# Editing a minibinder against an archaeal DNA glycosylase

The target is a putative 3-methyladenine DNA glycosylase from Archaea.

Target sequence: MLELSRLSSTESWSTDRKLETQQGKVLPIKFYSRATLSVARDLLGKVLRVRDGRTWRSGYIVEDEAYLRDDPACHSYNGLTKRNQSMFKGPGTAYIYCIHQVHCINAVTRPGEAVLIRAIEPIQNIRSSTNGPGRLCRALGITRDKHDGLSFVDSKGLQIASDGKFAKFGLGVSPRVGISKAVDEPYRFFVEDNLYLSR

Starting binder: QLTEEEEEELEEEIDDLLEELEEEYGENSEEVWEIRLVYEDLPDEEKPIYLKVVRAAREASGNGNIDVDEIYETYQEVIQEQ

Modelled complex:
């Protein structure tokens, strides 16, 4: 009786054993606790992944933008607000904002500074476009309600990791996209010639 | 589906409109930033419709009482009528 019951239970309903194995090492807090421009460059080729029940959705980060504290285009330029509280929580925090159902995800580096993730190259379970900050969030199932304020370092369901599989690439640098302040600062970083770039 | 040429023309139209709005409302306009964020997220076939709603709202408002929430709601109503 016990042997049959244990085998049946183990095979059928062990949710922990049925979770998809994820390759790569979750980036530690010290990865984020650096100069924001360095983090923005080093995030390229890393895996952004989100847990969906027993599966994961994921992609390689191929485009991002840096926002510095003294930058008038940064959401924290005028200080702490109700909407940007996660931006002040510390390195490795996900800061997500939502405008008219468009969600955008940022990785916090220093209080009031962050890297906006703008595009990913699909890896697992992606069924819609990923060539834009709102598009990638929709494709991954990232929302402000579910994910804002989570730690990329400690969360079991929202992670950035290094899998060592992204091919060597040419680093692209340009001004940021879609901003009206500090428009000339070269704070956009991207994988040159990648098919999934937003621009 | 838009062709590559139609996409380029549309991008020029949005860039021109946003420049005009920035001249009217200032370089630091949160409204302009929100309009571009939504526009870039839209399916390509819906972008021309959104642009028309933005233009109509600007014309109705005159000097800068653009209501981004009303623009988005109007756009959604127009899409549902299509």
């Amino acid at each position: 009786m016990l042997e049959l019951s244990r085998l049946s239970s183990t095979e059928s309903w062990s949710t922990d054993r049925k979770l998809e194995t994820q390759q790569g090492k979750v980036l530690p807090i010290k990865f984020y606790s650096r100069a924001t421009l360095s983090v923005a460059r080093d995030l390229l080729g890393k895996v952004l992944r989100v847990r969906d029940g027993r599966t994961w959705r994921s992609g390689y980060i191929v485009e991002d933008e840096a926002y510095l504290r003294d930058d008038p285009a940064c959401h924290s330029y005028n200080g702490l607000t109700k909407r940007n509280q996660s931006m002040f929580k510390g390195p490795g925090t996900a800061y997500i904002y939502c405008i008219h159902q468009v969600h955008c995800i940022n990785a916090v580096t220093r209080p009031g500074e962050a890297v906006l993730i703008r595009a990913i190259e699909p890896i697992q379970n992606i069924r819609s476009s990923t060539n834009g900050p709102g598009r990638l969030c929709r494709a991954l199932g990232i929302t402000r309600d579910k994910h804002d304020g989570l730690s990329f370092v400690d969360s079991k369901g929202l992670q950035i990791a290094s899998d060592g599989k992204f091919a060597k690439f040419g680093l692209g640098v340009s001004p940021r996209v879609g901003i009206s302040k500090a428009v000339d600062e070269p704070y956009r970083f991207f994988v040159e010639d990648n098919l999934y770039l937003s621009r | 589906q838009l062709t590559e040429e139609e996409e380029e023309e549309l991008e020029e139209e949005i860039d021109d409109l946003l420049e005009e709005l920035e001249e009217e409302y200032g370089e630091n306009s949160e409204e302009v930033w929100e309009i571009r964020l939504v526009y870039e997220d839209l399916p390509d076939e819906e972008k021309p419709i959104y642009l028309k709603v933005v233009r109509a709202a600007r014309e109705a408002s005159g000097n800068g009482n653009i209501d981004v929430d009303e623009i988005y709601e109007t756009y959604q109503e127009v899409i549902q009528e299509q």

Every structure and outcome here is a computational prediction rather than a measurement.

## Trial 1: Glu30 and Glu34

The binder's second helix gets glutamine in place of Glu30, which grazes target Arg83, and aspartate in place of Glu34, which rests against target Ile99.

The modelled interface improves, and this design becomes the reference. Gln30 hydrogen-bonds to target His75 and Tyr97. Asp34 also bonds to Tyr97 while staying against Ile99. An amide that can donate and accept, alongside a shorter acid, probably suits these polar ring groups, though neither edit is tested alone.

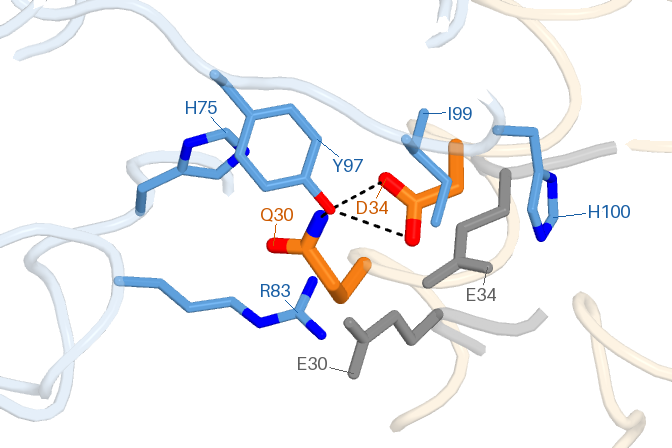
Glutamine at 30 and aspartate at 34 near target His75, Tyr97 and Ile99, with old side chains gray, new ones orange and target residues blue. These views use one predicted model apiece and draw its polar contacts as dashes; the description keeps to bonds found in a majority of the models.

## Trial 2: Val32 and Arg36

The same helix takes isoleucine in place of Val32, which has no lasting target contact, and asparagine in place of Arg36, which lies against target Gly178 and close to target Arg199.

The predicted effect is positive, so both edits join the reference. Ile32 reaches target Ser180, Asn36 keeps the Gly178 contact, and binder Glu22 gains a salt bridge to target Lys181. Relief of arginine–arginine repulsion and closer packing on this target loop may both contribute.

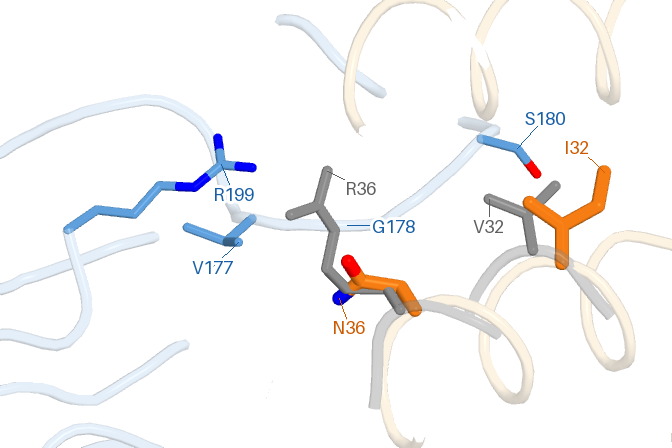
Isoleucine at 32 and asparagine at 36 beside target Gly178, Ser180 and Arg199.

## Trial 3: Asp34 and Val68

The edits are glycine in place of Asp34, which bonds to target Tyr97 and touches Ile99, and histidine in place of Val68, a fourth-helix residue lying against target His100.

The modelled interface deteriorates sharply, and the reference stands. His68 hydrogen-bonds to His100, but Gly34 has no dependable contact. Glycine removes the Tyr97 bond and tends to destabilize helices, making it a plausible culprit, although the histidine may share the blame.

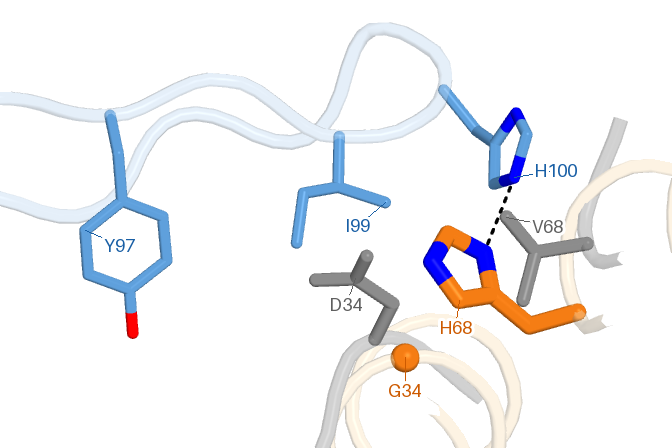
Glycine at 34 and histidine at 68 with target Tyr97, Ile99 and His100.

## Trial 4: Glu40 and Asp44

This variant has aspartate in place of Glu40, in the second helix, and asparagine in place of Asp44, in the third. The original acids form salt bridges with target Arg118 and Arg135, respectively.

The predicted effect is negative, and neither edit is kept. Asp40 makes a backbone hydrogen bond to Arg135 but apparently cannot reach Arg118, while neutral Asn44 only brushes Arg135. Losing both charge pairs on this basic patch is the likely cost.

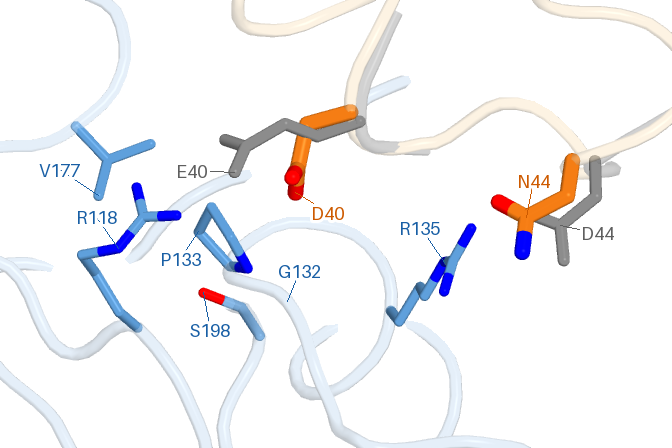
Aspartate at 40 and asparagine at 44 near target Arg118 and Arg135.

## Trial 5: Glu11 and Tyr72

The first helix receives arginine in place of Glu11, which leans on target Arg199. The fourth receives phenylalanine in place of Tyr72, which leans on target His100.

The modelled interface holds about level, so the reference stays. Both new residues keep the same partners. Tolerance of a charge reversal suggests that Glu11 contributes little electrostatically, and the tyrosine hydroxyl looks dispensable.

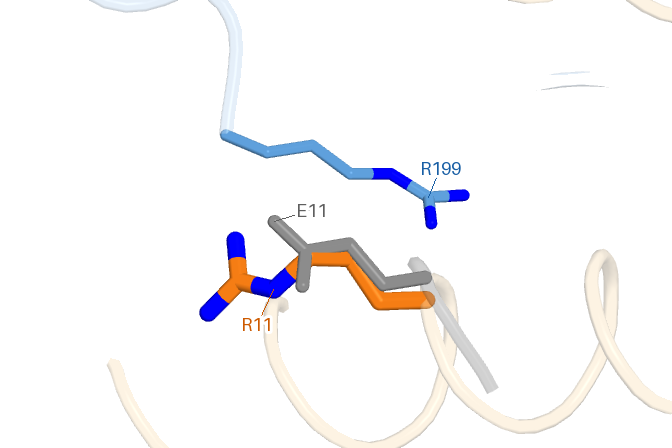
Arginine at 11 beside target Arg199.

## Trial 6: Ile32 and Tyr72

Here the binder carries leucine in place of Ile32, which touches target Ser180, and asparagine in place of Tyr72, the ring against target His100.

The predicted effect is strongly negative, and the pair is discarded. The variant cannot be placed reliably on the target, so contacts offer no explanation. Since phenylalanine is tolerated at 72, loss of the ring may matter, but so may leucine's different branching at 32.

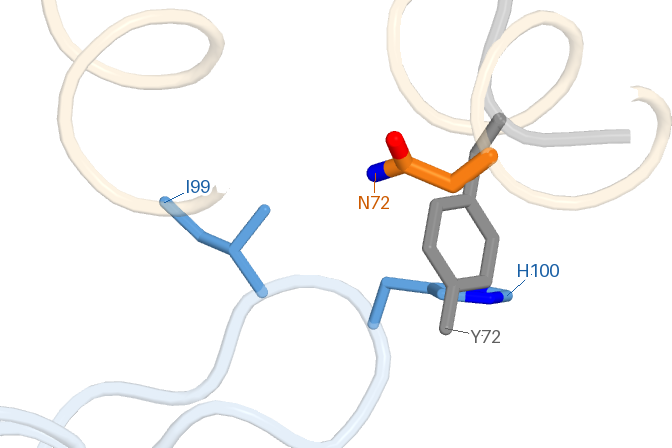
Asparagine at 72 with target Ile99 and His100.

## Trial 7: Ile14 and Glu22

Both edits fall in the first helix: leucine in place of Ile14, which skims target Arg199, and valine in place of Glu22, which hydrogen-bonds to target Ser180 and pairs with Lys181.

The modelled interface deteriorates badly, leaving the reference as it is. Leu14 has no steady partner, Val22 hardly reaches Ser180, and binder Gly26, Ser29 and Ile32 also lose contact with that loop. A short nonpolar side chain probably cannot hold the loop as glutamate does, though Leu14 may contribute.

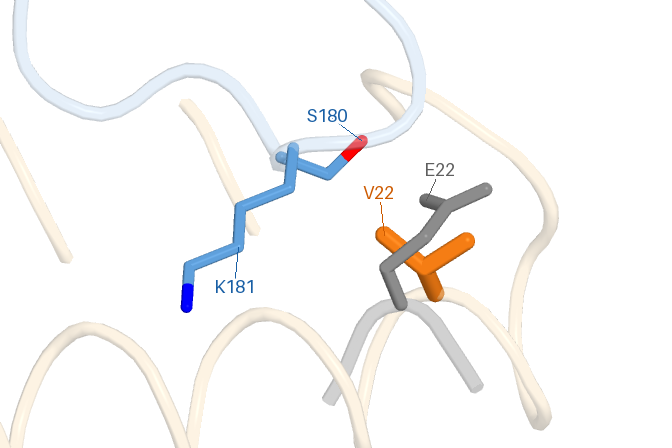
Valine at 22 facing target Ser180 and Lys181.

## Trial 8: Ile32 and Asp69

This trial puts tyrosine in place of Ile32, next to target Ser180, and methionine in place of Asp69, which hydrogen-bonds from the fourth helix to target His100.

The predicted effect is heavily negative, and both are dropped. Tyr32 spreads over target Gly178, Ile179 and Ser180, bonding to the Ile179 backbone, while Met69 merely touches His100. Binder Glu11, Leu18 and Glu22 all lose contacts, so the bulky ring may wedge the first helix away from the target. The missing Asp69 bond could also count.

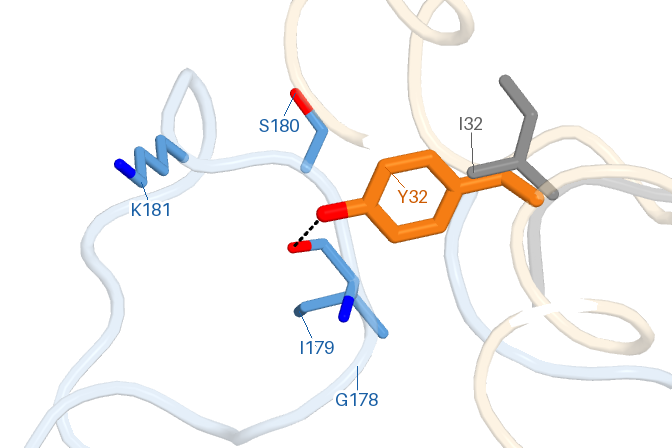
Tyrosine at 32 along the target loop from Gly178 to Lys181.

## Trial 9: Glu11 and Ser29

Next come methionine in place of Glu11, against target Arg199, and asparagine in place of Ser29, which touches target Lys181 from the start of the second helix.

There is little change in the modelled interface, and the reference is retained. Met11 still lies on Arg199, whereas Asn29 finds no regular partner. Position 11 again seems not to need an acid, and the Ser29 contact looks minor.

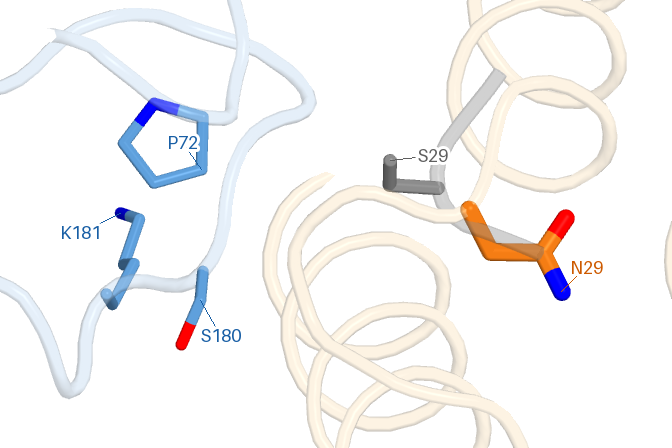
Asparagine at 29 near target Ser180 and Lys181.

## Trial 10: Glu11 and Val38

The binder takes tyrosine in place of Glu11, beside target Arg199, and isoleucine in place of Val38, a second-helix residue just within reach of target Ile99, His100 and Val102.

The modelled interface improves, making this the new reference. Tyr11 keeps the Arg199 contact and adds a hydrogen bond to the backbone of target Ser198. Ile38 settles against Ile99 and His100, its extra carbon presumably closing a gap. Either edit, or both, could supply the gain.

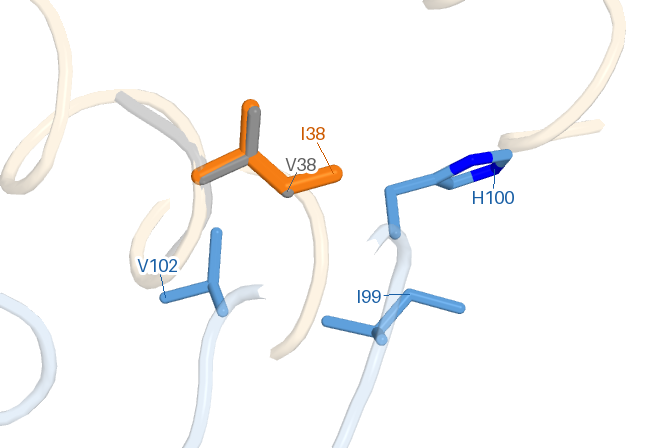
Isoleucine at 38 with target Ile99, His100 and Val102.

## Trial 11: Trp33 and Asp41

The second helix gets phenylalanine in place of Trp33 and alanine in place of Asp41. The tryptophan bonds to target Tyr67 and nestles against His75, Tyr97 and Cys104. The aspartate touches target Val102 and Gly134, bonds to the Arg135 backbone and pairs with Arg138.

The predicted effect is roughly neutral, and the reference keeps its residues. Phe33 preserves the packing without the Tyr67 bond, and Ala41 retains only Val102. Aromatic packing may be what counts at 33. The contacts do not explain why losing Asp41's polar interactions costs so little.

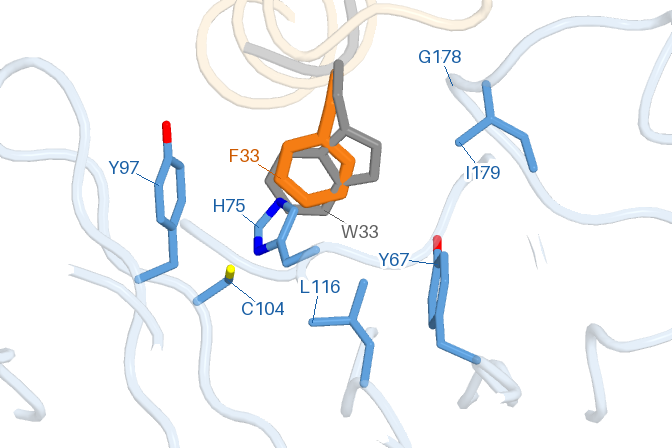
Phenylalanine at 33 among target Tyr67, His75, Tyr97 and Cys104.

## Trial 12: Tyr72 and Glu77

The fourth helix carries phenylalanine in place of Tyr72, against target His100, and arginine in place of Glu77, which has no consistent target contact.

The modelled interface is essentially unchanged, so neither edit is adopted. Phe72 stays on His100 and Arg77 remains unengaged. As in trial 5, the ring alone appears sufficient at 72.

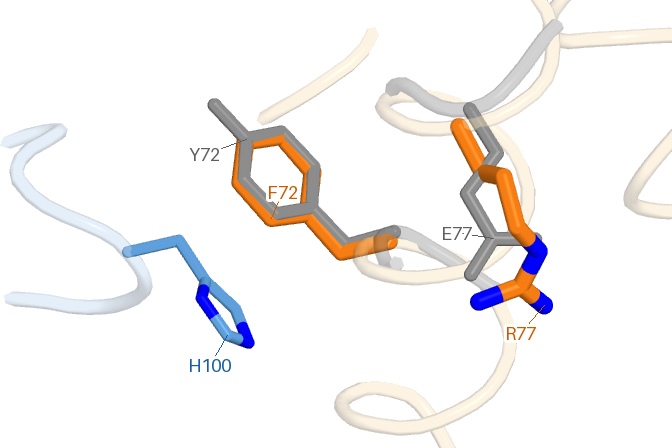
Phenylalanine at 72 and arginine at 77, shown with target His100.

## Trial 13: Glu22 and Ile38

The edits are methionine in place of Glu22, the partner of target Ser180 and Lys181, and histidine in place of Ile38, which sits against target Ile99 and His100.

A large negative effect is predicted, and the reference stays. No trustworthy binding arrangement emerges, so the cause is uncertain. Methionine has the length but lacks glutamate's polar tip, and histidine brings a polar ring to a spot occupied by an aliphatic side chain.

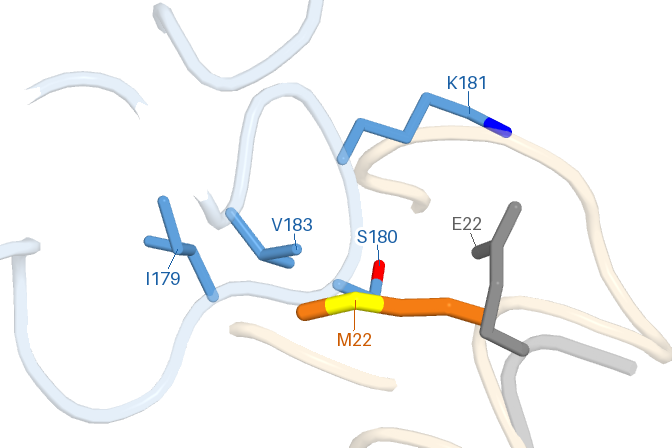
Methionine at 22 near target Ser180 and Lys181, with the variant laid onto the reference's pose.

## Trial 14: Tyr11 and Val68

This variant has glutamate in place of Tyr11, which contacts target Ser198 and Arg199, and histidine in place of Val68, now only faintly touching target His100.

The modelled interface deteriorates, and the edits are set aside. Glu11 keeps Arg199 but loses the Ser198 backbone bond, while His68 rests on target Ile99. That fits a useful role for Tyr11, but His68 also features in the setback of trial 3 and could be responsible.

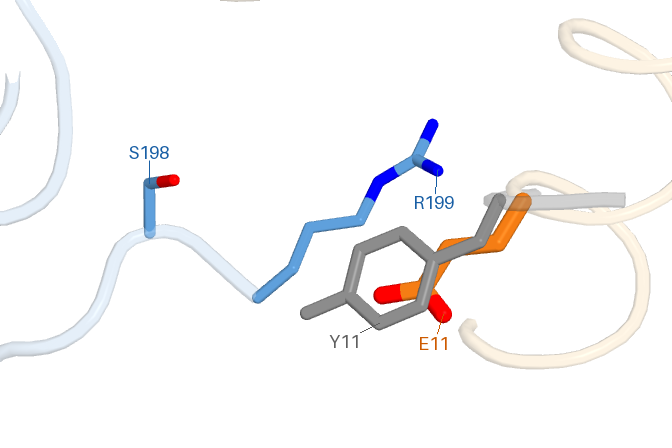
Glutamate at 11 beside target Ser198 and Arg199.

## Trial 15: Leu18 and Leu42

The first helix takes isoleucine in place of Leu18, which touches target Gly178. The loop after the second helix takes valine in place of Leu42, whose backbone bonds to target Arg135.

The predicted effect is negligible, and the reference carries on. Ile18 touches both Gly178 and target Ser180, while Val42 keeps the backbone bond, which needs no particular side chain. Both sites seem to accept a similar aliphatic residue.

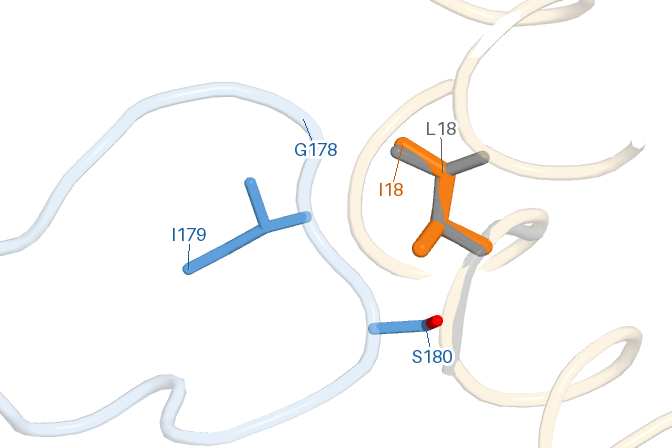
Isoleucine at 18 next to target Gly178, Ile179 and Ser180.

## Trial 16: Leu37 and Glu40

The second helix receives tyrosine in place of Leu37, which is surrounded by target Tyr97, Ile99, Val102, Cys104 and Pro133. It also receives asparagine in place of Glu40, which pairs with target Arg118 and makes a backbone bond to Arg135.

The modelled interface deteriorates severely, and neither edit survives. The prediction yields no credible docking. Tyrosine may overfill the hydrophobic pocket, and asparagine cannot form the salt bridge, but these possibilities cannot be separated.

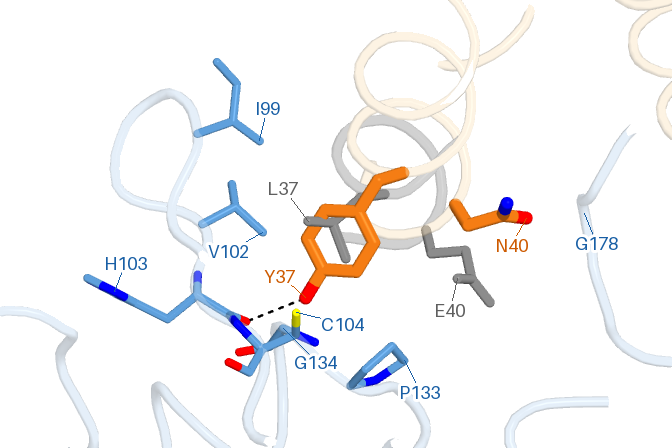
Tyrosine at 37 and asparagine at 40 with target Ile99, Val102, Cys104 and Pro133.

## Trial 17: Glu40 and Val68

The binder gets lysine in place of Glu40, the partner of target Arg118, and tyrosine in place of Val68, at the edge of target His100.

The predicted effect is strongly negative, so the reference is unchanged. The binder's position on the target is again unresolved. Lysine would put a positive charge near Arg118, and tyrosine may crowd the His100 loop. Every replacement at 40 or 68 accompanies a setback, though always alongside another edit.

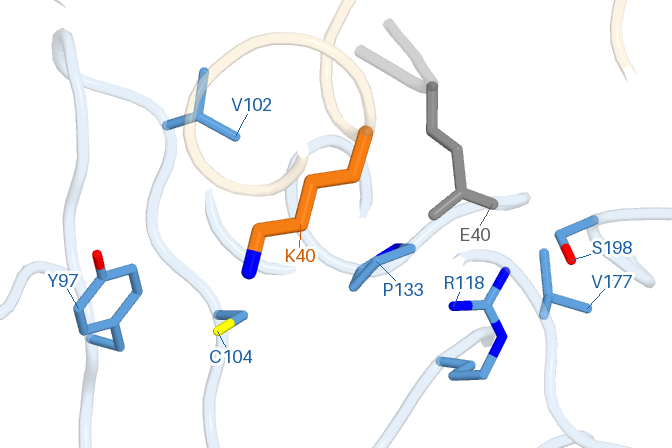
Lysine at 40 near target Arg118 and Pro133, with the variant laid onto the reference's pose.

## The final design and what the target wants

The best design is the reference from trial 10, combining Tyr11, Gln30, Ile32, Asp34, Asn36 and Ile38. Its interface is confidently predicted and, in the models, far better than the starting one.

Final binder: QLTEEEEEELYEEIDDLLEELEEEYGENSQEIWDINLIYEDLPDEEKPIYLKVVRAAREASGNGNIDVDEIYETYQEVIQEQ

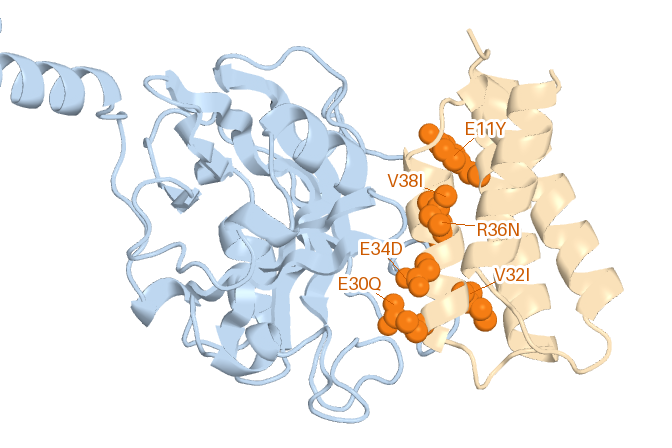
The final complex, with the target pale blue, the binder pale orange and side chains that differ from the start as orange spheres.

The predictions favor a helix that fills the hydrophobic surface around target Tyr97, Ile99, Val102 and Cys104, using an aromatic residue at binder position 33, leucine at 37 and isoleucine at 38. Beside these, Gln30 and Asp34 supply hydrogen bonds to the target's His75 and Tyr97.

Around this core, the models favor binder acids facing target bases: Glu40 at Arg118, Asp44 at Arg135, and Glu22 at Lys181, where it also bonds to Ser180. Asp41 appears more expendable. Along the target's Gly178–Ser180 loop, they favor isoleucine at binder position 32 and a neutral residue at 36. Tyrosine at 11 reaches target Ser198, while a ring at 72 and aspartate at 69 suit target His100.

Because the edits come in pairs, the warnings are inferences. The predictions argue against shortening, neutralizing or reversing the acid at 40, nonpolar residues at 22, glycine at 34, histidine at 38, and bulky rings at 32, 37 or 68.